# Reading a nanobody interface on a Sphingomonas DUF1318 protein

An arginine on a target helix stands out at this site: the starting nanobody meets it with a salt bridge, a backbone hydrogen bond and even an arginine of its own. The target is a DUF1318 domain-containing protein from Sphingomonas. All structures here are models, and every change in binding is calculated rather than measured.

Target sequence: MTRALLLGGVLLLAAPGAAQTPALDAARNAGQIGERFDGYIGVASPVTPAVRSQVAAINIRRRTLYSNLAASRSATPQDVGITAGCQLLGRVGPGQAYMLLDGVWRRRGPGQPAPVPDYCG

Starting nanobody: EVQLVESGGGVVQPGRSLRLSCAASGFTFSFSIMHWVRQAPGKGLEWIGNIWPGGNTNYNPSLKSLVTISRDDSTNTLYLQMNSLRAEDTAIYYCARQRPGEDSLAYWGKGTLVTVSS

Here is the predicted structure of the unmutated complex.
């Protein structure tokens, strides 16, 4: 897995915050949505149809970005997504939700480091 | 490209056990959520269960006591162990890979037929 090279290039142009709305931000801070190990946003608890649609739209854009970068780098879209996930998990704030490889939704606790897995280096 | 190839199907007597295999390639298997699904003749698709990276499993409650899903990340192989087979377990059994970031099963094998018959 070529983590360092893909991490640097993947996230600068596709920052998810640039497409954020107040409703999406509120859902993230309430732990209703969160970053997954695979570079996608998941829904941890019920959200409005509007928030669900926004999450789907972000994930479509991320899938396109990961597919495009993978095509030029002898990598799969999955590998690019996992590498991006390492950076996105590093941005999970206190109280925000996340999901690692085990499929369990968690919240970042007060005083805890960002939930970056060991395989991210 | 993603490839999933099921094997281990065949004719088996009621009450016996059977283990199916699914050989995977074209993706990072160890970071993928994998599923088993079956389709009995003339019936719709029935979800059997899934397995997450790291080994956590979820099962269709109606089948939970009869099946076990496991994975071997060193050989990129998904397994389905079925016990106490009954005639109603006759079906085509498919392995499937969950599309990253979605609930959908976008990638499927061609299936392996299991016939439970005297």

Numbering runs sequentially along each chain, without an antibody scheme. The binder's CDR3 meets that arginine, target Arg63, through Arg99, Pro100 and Glu102. In CDR1, Thr28 and Ser32 hydrogen-bond to target Gln78, and Thr28 also to Asp79. Binder Phe31, with Trp52 and Pro53 of CDR2, covers a hydrophobic patch around target Phe37.

Each trial makes one replacement in the template, the best design so far, and is judged against it.

## 1. Q98E

With Q98E in CDR3, computed binding stays about level, and the template is kept. Neither glutamine nor glutamate holds a lasting contact with the target, so the new charge has no evident partner.

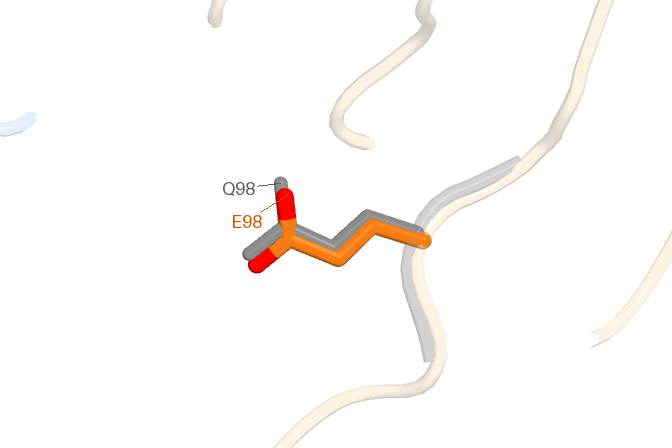
Q98E, with the old side chain gray and the new one orange; target residues, blue in close-ups, are too distant to be drawn here. Dashes in these pictures mark polar contacts in a single prediction; the text counts only contacts that most of the models share.

## 2. G101M

G101M in CDR3 sends computed binding sharply down. Binder Gly101 only grazes target Arg36, Asp38, Tyr40, Asn59 and Arg63, and the methionine variant cannot be placed reliably. Glycine has no side chain and allows unusual backbone angles, so methionine may crowd the site or distort the loop.

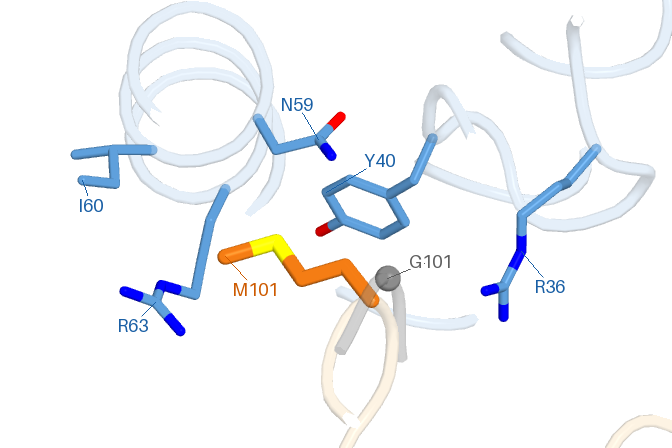
G101M beside target Arg36, Tyr40, Asn59, Ile60 and Arg63.

## 3. P100Y

Computed binding also goes far down with P100Y. Binder Pro100 rests against target Tyr40 while its backbone hydrogen-bonds to Arg63; with tyrosine, no dependable bound arrangement emerges. Proline's compact, rigid ring may shape CDR3 for both contacts.

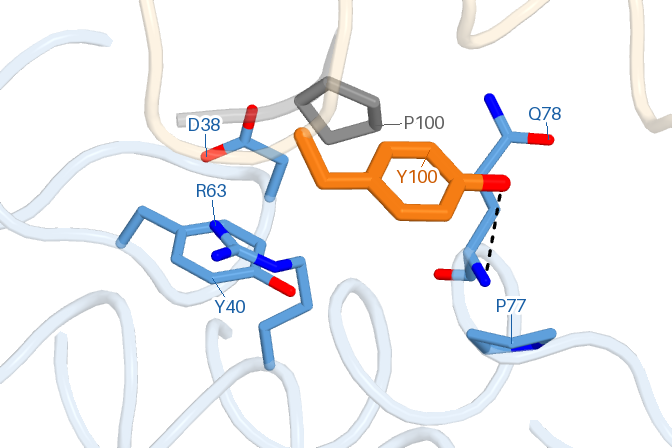
P100Y with target Asp38, Tyr40, Arg63, Pro77 and Gln78.

## 4. F31M

F31M in CDR1 leaves computed binding essentially unchanged. Like phenylalanine, methionine lies against target Phe37, Ile82, Leu101 and Tyr119, suggesting that a flexible hydrophobic chain can stand in for the ring. Its backbone adds a hydrogen bond to target Gln78, and binder Asn56 gains packing against target Asp102, but without net benefit. The template keeps Phe31.

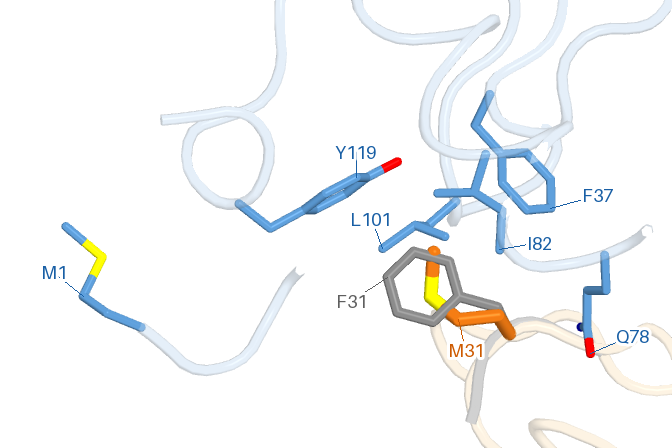
F31M among target Phe37, Gln78, Ile82, Leu101 and Tyr119.

## 5. F31I

With F31I, computed binding goes down steeply. Phenylalanine's hydrophobic contacts give way to a complex too uncertain to interpret. Since methionine is tolerated, shape is the likely problem: isoleucine branches next to the backbone and may not reach into the same space.

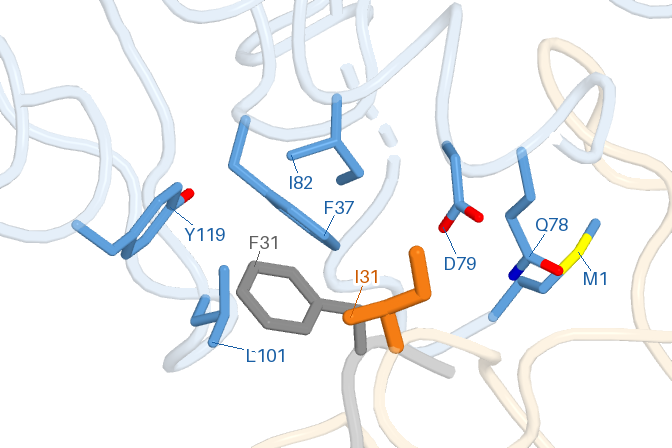
F31I among target Phe37, Gln78, Asp79, Ile82, Leu101 and Tyr119.

## 6. E102D

Computed binding holds steady with E102D in CDR3, and the template is unchanged. Glutamate both lies along target Arg63 and forms a salt bridge with it. The shorter aspartate keeps only the bridge, which suggests that charge pairing matters more than the packing.

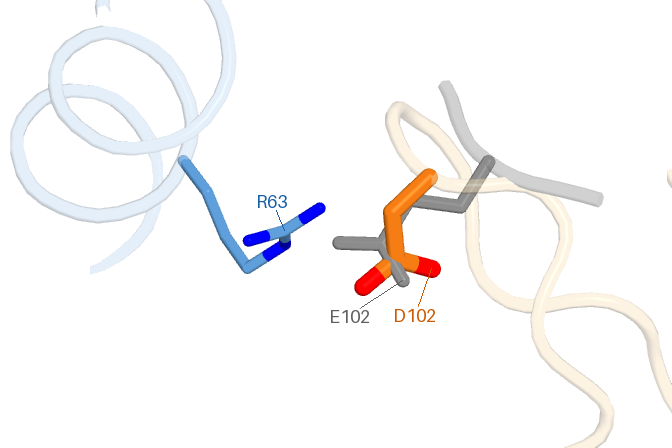
E102D beside target Arg63.

## 7. I33V

I33V in CDR1 makes computed binding go up, and Val33 enters the template. Isoleucine only brushes target Arg36, and valine, one carbon smaller, has no persistent target contact. The contacts do not explain the gain.

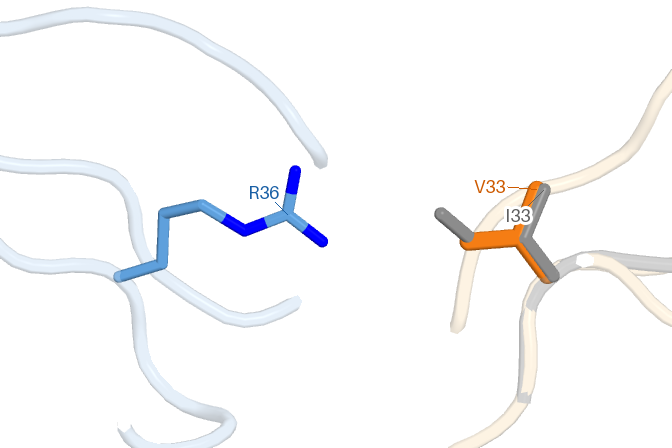
I33V near target Arg36.

## 8. N56L

N56L in CDR2 takes computed binding a long way down. Binder Asn56 hydrogen-bonds to the backbone of target Asp102, whereas the leucine variant has no trustworthy placement. Leucine is similar in size but lacks the polar amide, so losing that bond is a plausible cause.

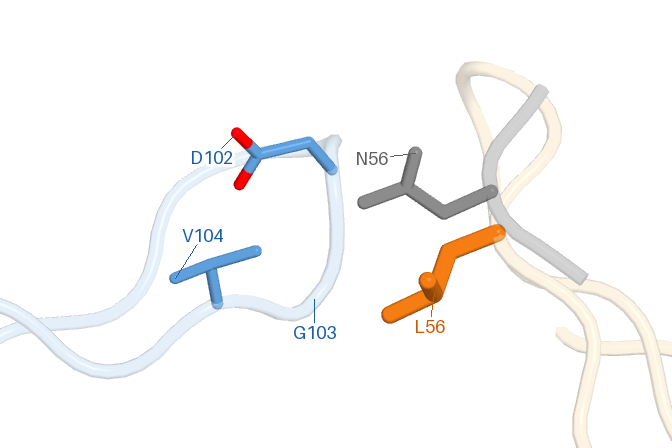
N56L beside target Asp102, Gly103 and Val104.

## 9. A106D

Computed binding goes up with A106D in CDR3, and Asp106 joins Val33 in the template. Neither alanine nor aspartate consistently touches the target. An effect on loop shape or overall charge is possible, but the contacts offer no explanation.

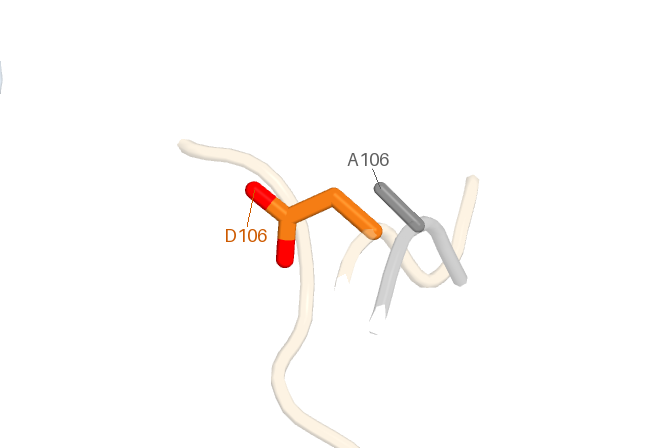
A106D, with no target residue near enough to be drawn.

## 10. F27W

With F27W in CDR1, computed binding goes down. Phenylalanine skims target Gln78, and the larger tryptophan merely skims Thr76 as well. Elsewhere, binder Phe31 loses its packing against target Phe37 while binder Trp52 gains such a contact. The extra bulk may shift how the loops sit on the hydrophobic patch.

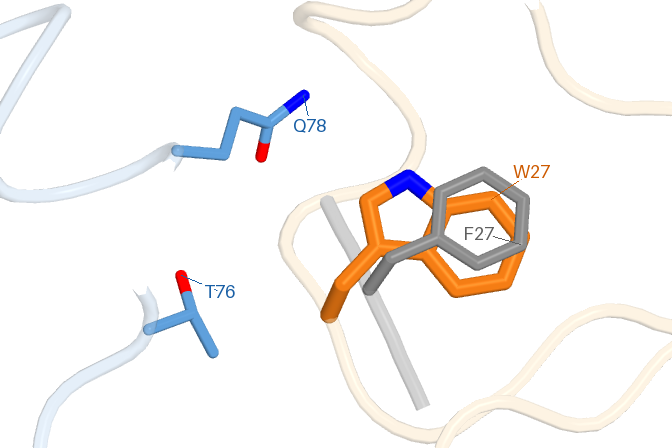
F27W near target Thr76 and Gln78.

## 11. G101Y

G101Y drives computed binding far down. In the current template, the backbone of binder Gly101 hydrogen-bonds to target Asp38. Tyrosine loses this bond and instead presses against target Arg36, Tyr40, Ile41, Gly42 and Asn59. Broader contact need not mean a better fit: as with methionine, a large side chain probably disrupts the loop's close approach.

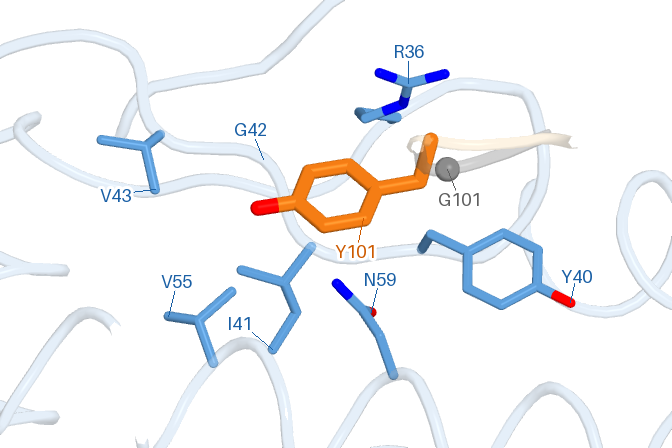
G101Y with target Arg36, Tyr40, Ile41, Gly42 and Asn59.

## 12. G54A

With G54A in CDR2, computed binding goes up, and the template now carries Ala54 alongside Val33 and Asp106. Glycine has no lasting target contact here. Alanine nestles against target Leu101 and Asp102 and makes a backbone-to-backbone hydrogen bond with Leu101, while binder Asn56 gains packing against target Asp102. The methyl group probably fills a small gap and steadies the backbone against this target loop.

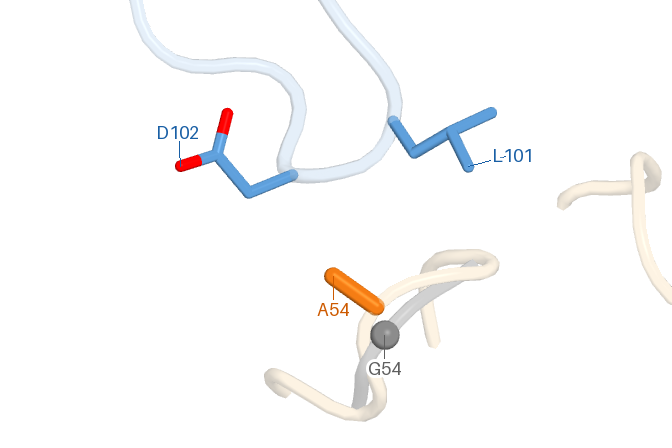
G54A beside target Leu101 and Asp102.

## 13. E102Y

Computed binding goes down with E102Y. Tyrosine still lies against target Arg63, but glutamate's salt bridge is gone. Aromatic rings can pair well with arginine, yet here that seems a poor substitute for a negative charge.

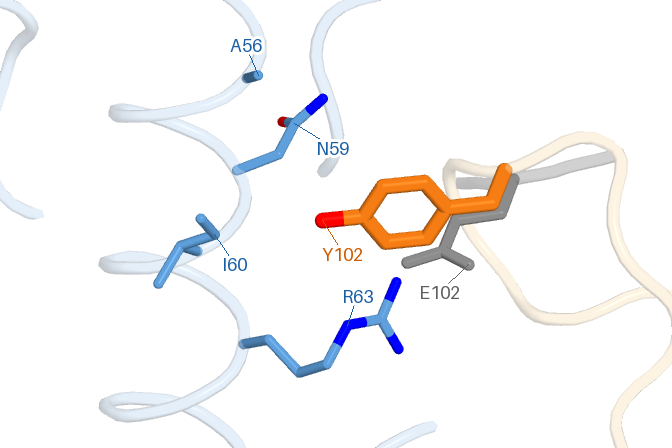
E102Y with target Ala56, Asn59, Ile60 and Arg63.

## 14. P100R

P100R sends computed binding steeply down. In this template, proline packs against target Asp38 and Tyr40. Arginine keeps the Tyr40 contact and the backbone hydrogen bond to target Arg63, and reaches target Pro77 and Gln78. However, it loses Asp38 and brings another positive charge near Arg63. Repulsion may contribute, but uncharged tyrosine also fares badly, so losing proline's shape is the likelier shared cause.

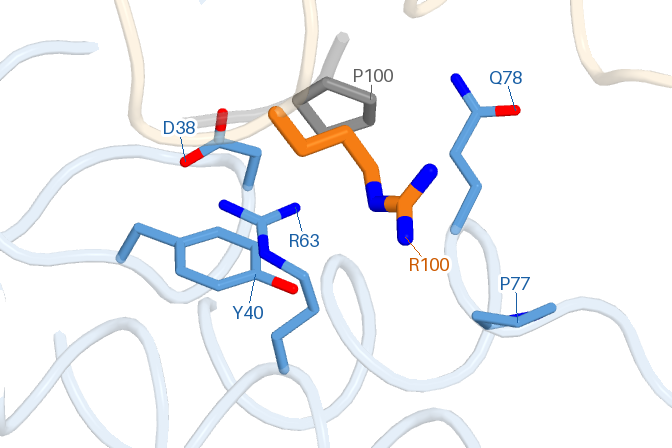
P100R with target Asp38, Tyr40, Arg63, Pro77 and Gln78.

## 15. E102L

With E102L, computed binding goes down. Leucine gives up glutamate's salt bridge and hardly reaches target Arg63. Of the replacements tried here, only aspartate preserves computed binding, which points again to charge.

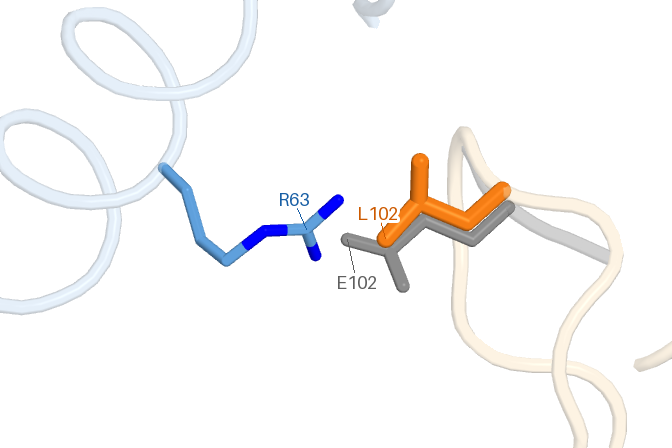
E102L beside target Arg63.

## 16. S30R

S30R in CDR1 leaves computed binding about where it is, so the template keeps serine. Neither side chain engages the target steadily. Binder Pro53 picks up packing against target Phe37 as binder Phe31 loses it, changes that may offset each other.

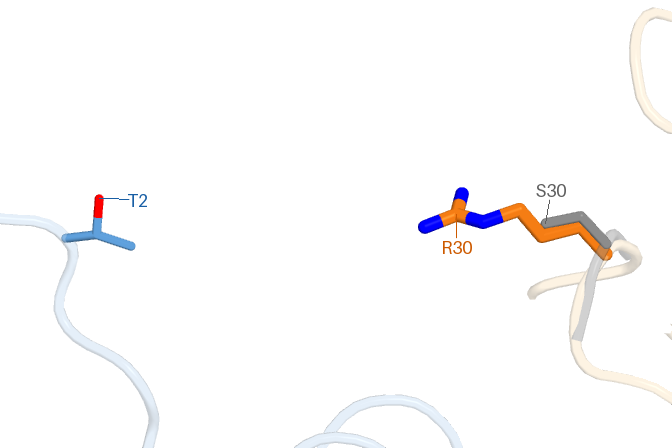
S30R near target Thr2.

## The final design

The best design combines I33V, G54A and A106D. Its computed binding is far above that of the starting nanobody, and its interface is predicted with confidence.

Final nanobody: EVQLVESGGGVVQPGRSLRLSCAASGFTFSFSVMHWVRQAPGKGLEWIGNIWPAGNTNYNPSLKSLVTISRDDSTNTLYLQMNSLRAEDTAIYYCARQRPGEDSLDYWGKGTLVTVSS

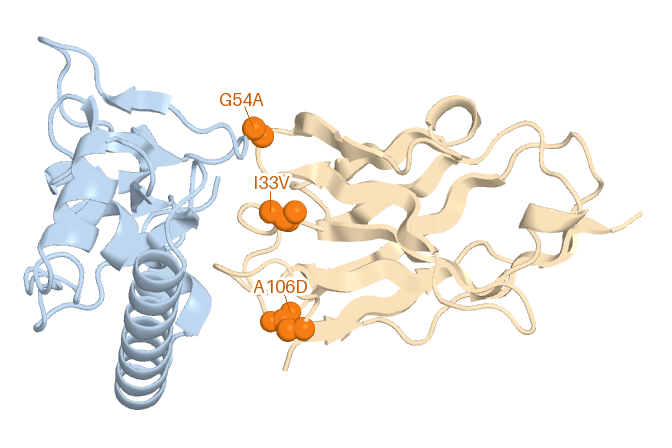
The final complex, with the target pale blue, the binder pale orange and the side chains from I33V, G54A and A106D as orange spheres.

## What this target wants from a binder

Around target Arg63, Asp38 and Tyr40, the predictions favor a CDR3 with proline at 100, glycine at 101 and an acidic residue at 102. They disfavor bulky replacements at the first two positions and loss of charge at the third.

On the patch around target Phe37, they favor phenylalanine or methionine at binder position 31, but not isoleucine. Binder Trp52 and Pro53 share this hydrophobic surface, and Thr28 and Ser32 supply nearby hydrogen bonds, though no trial tests these residues. Enlarging binder Phe27 to tryptophan is disfavored.

Along target Leu101 and Asp102, the predictions favor a small alanine at binder position 54 and a hydrogen-bonding asparagine, rather than leucine, at 56. They also favor binder Val33 and Asp106, for reasons the contacts do not reveal.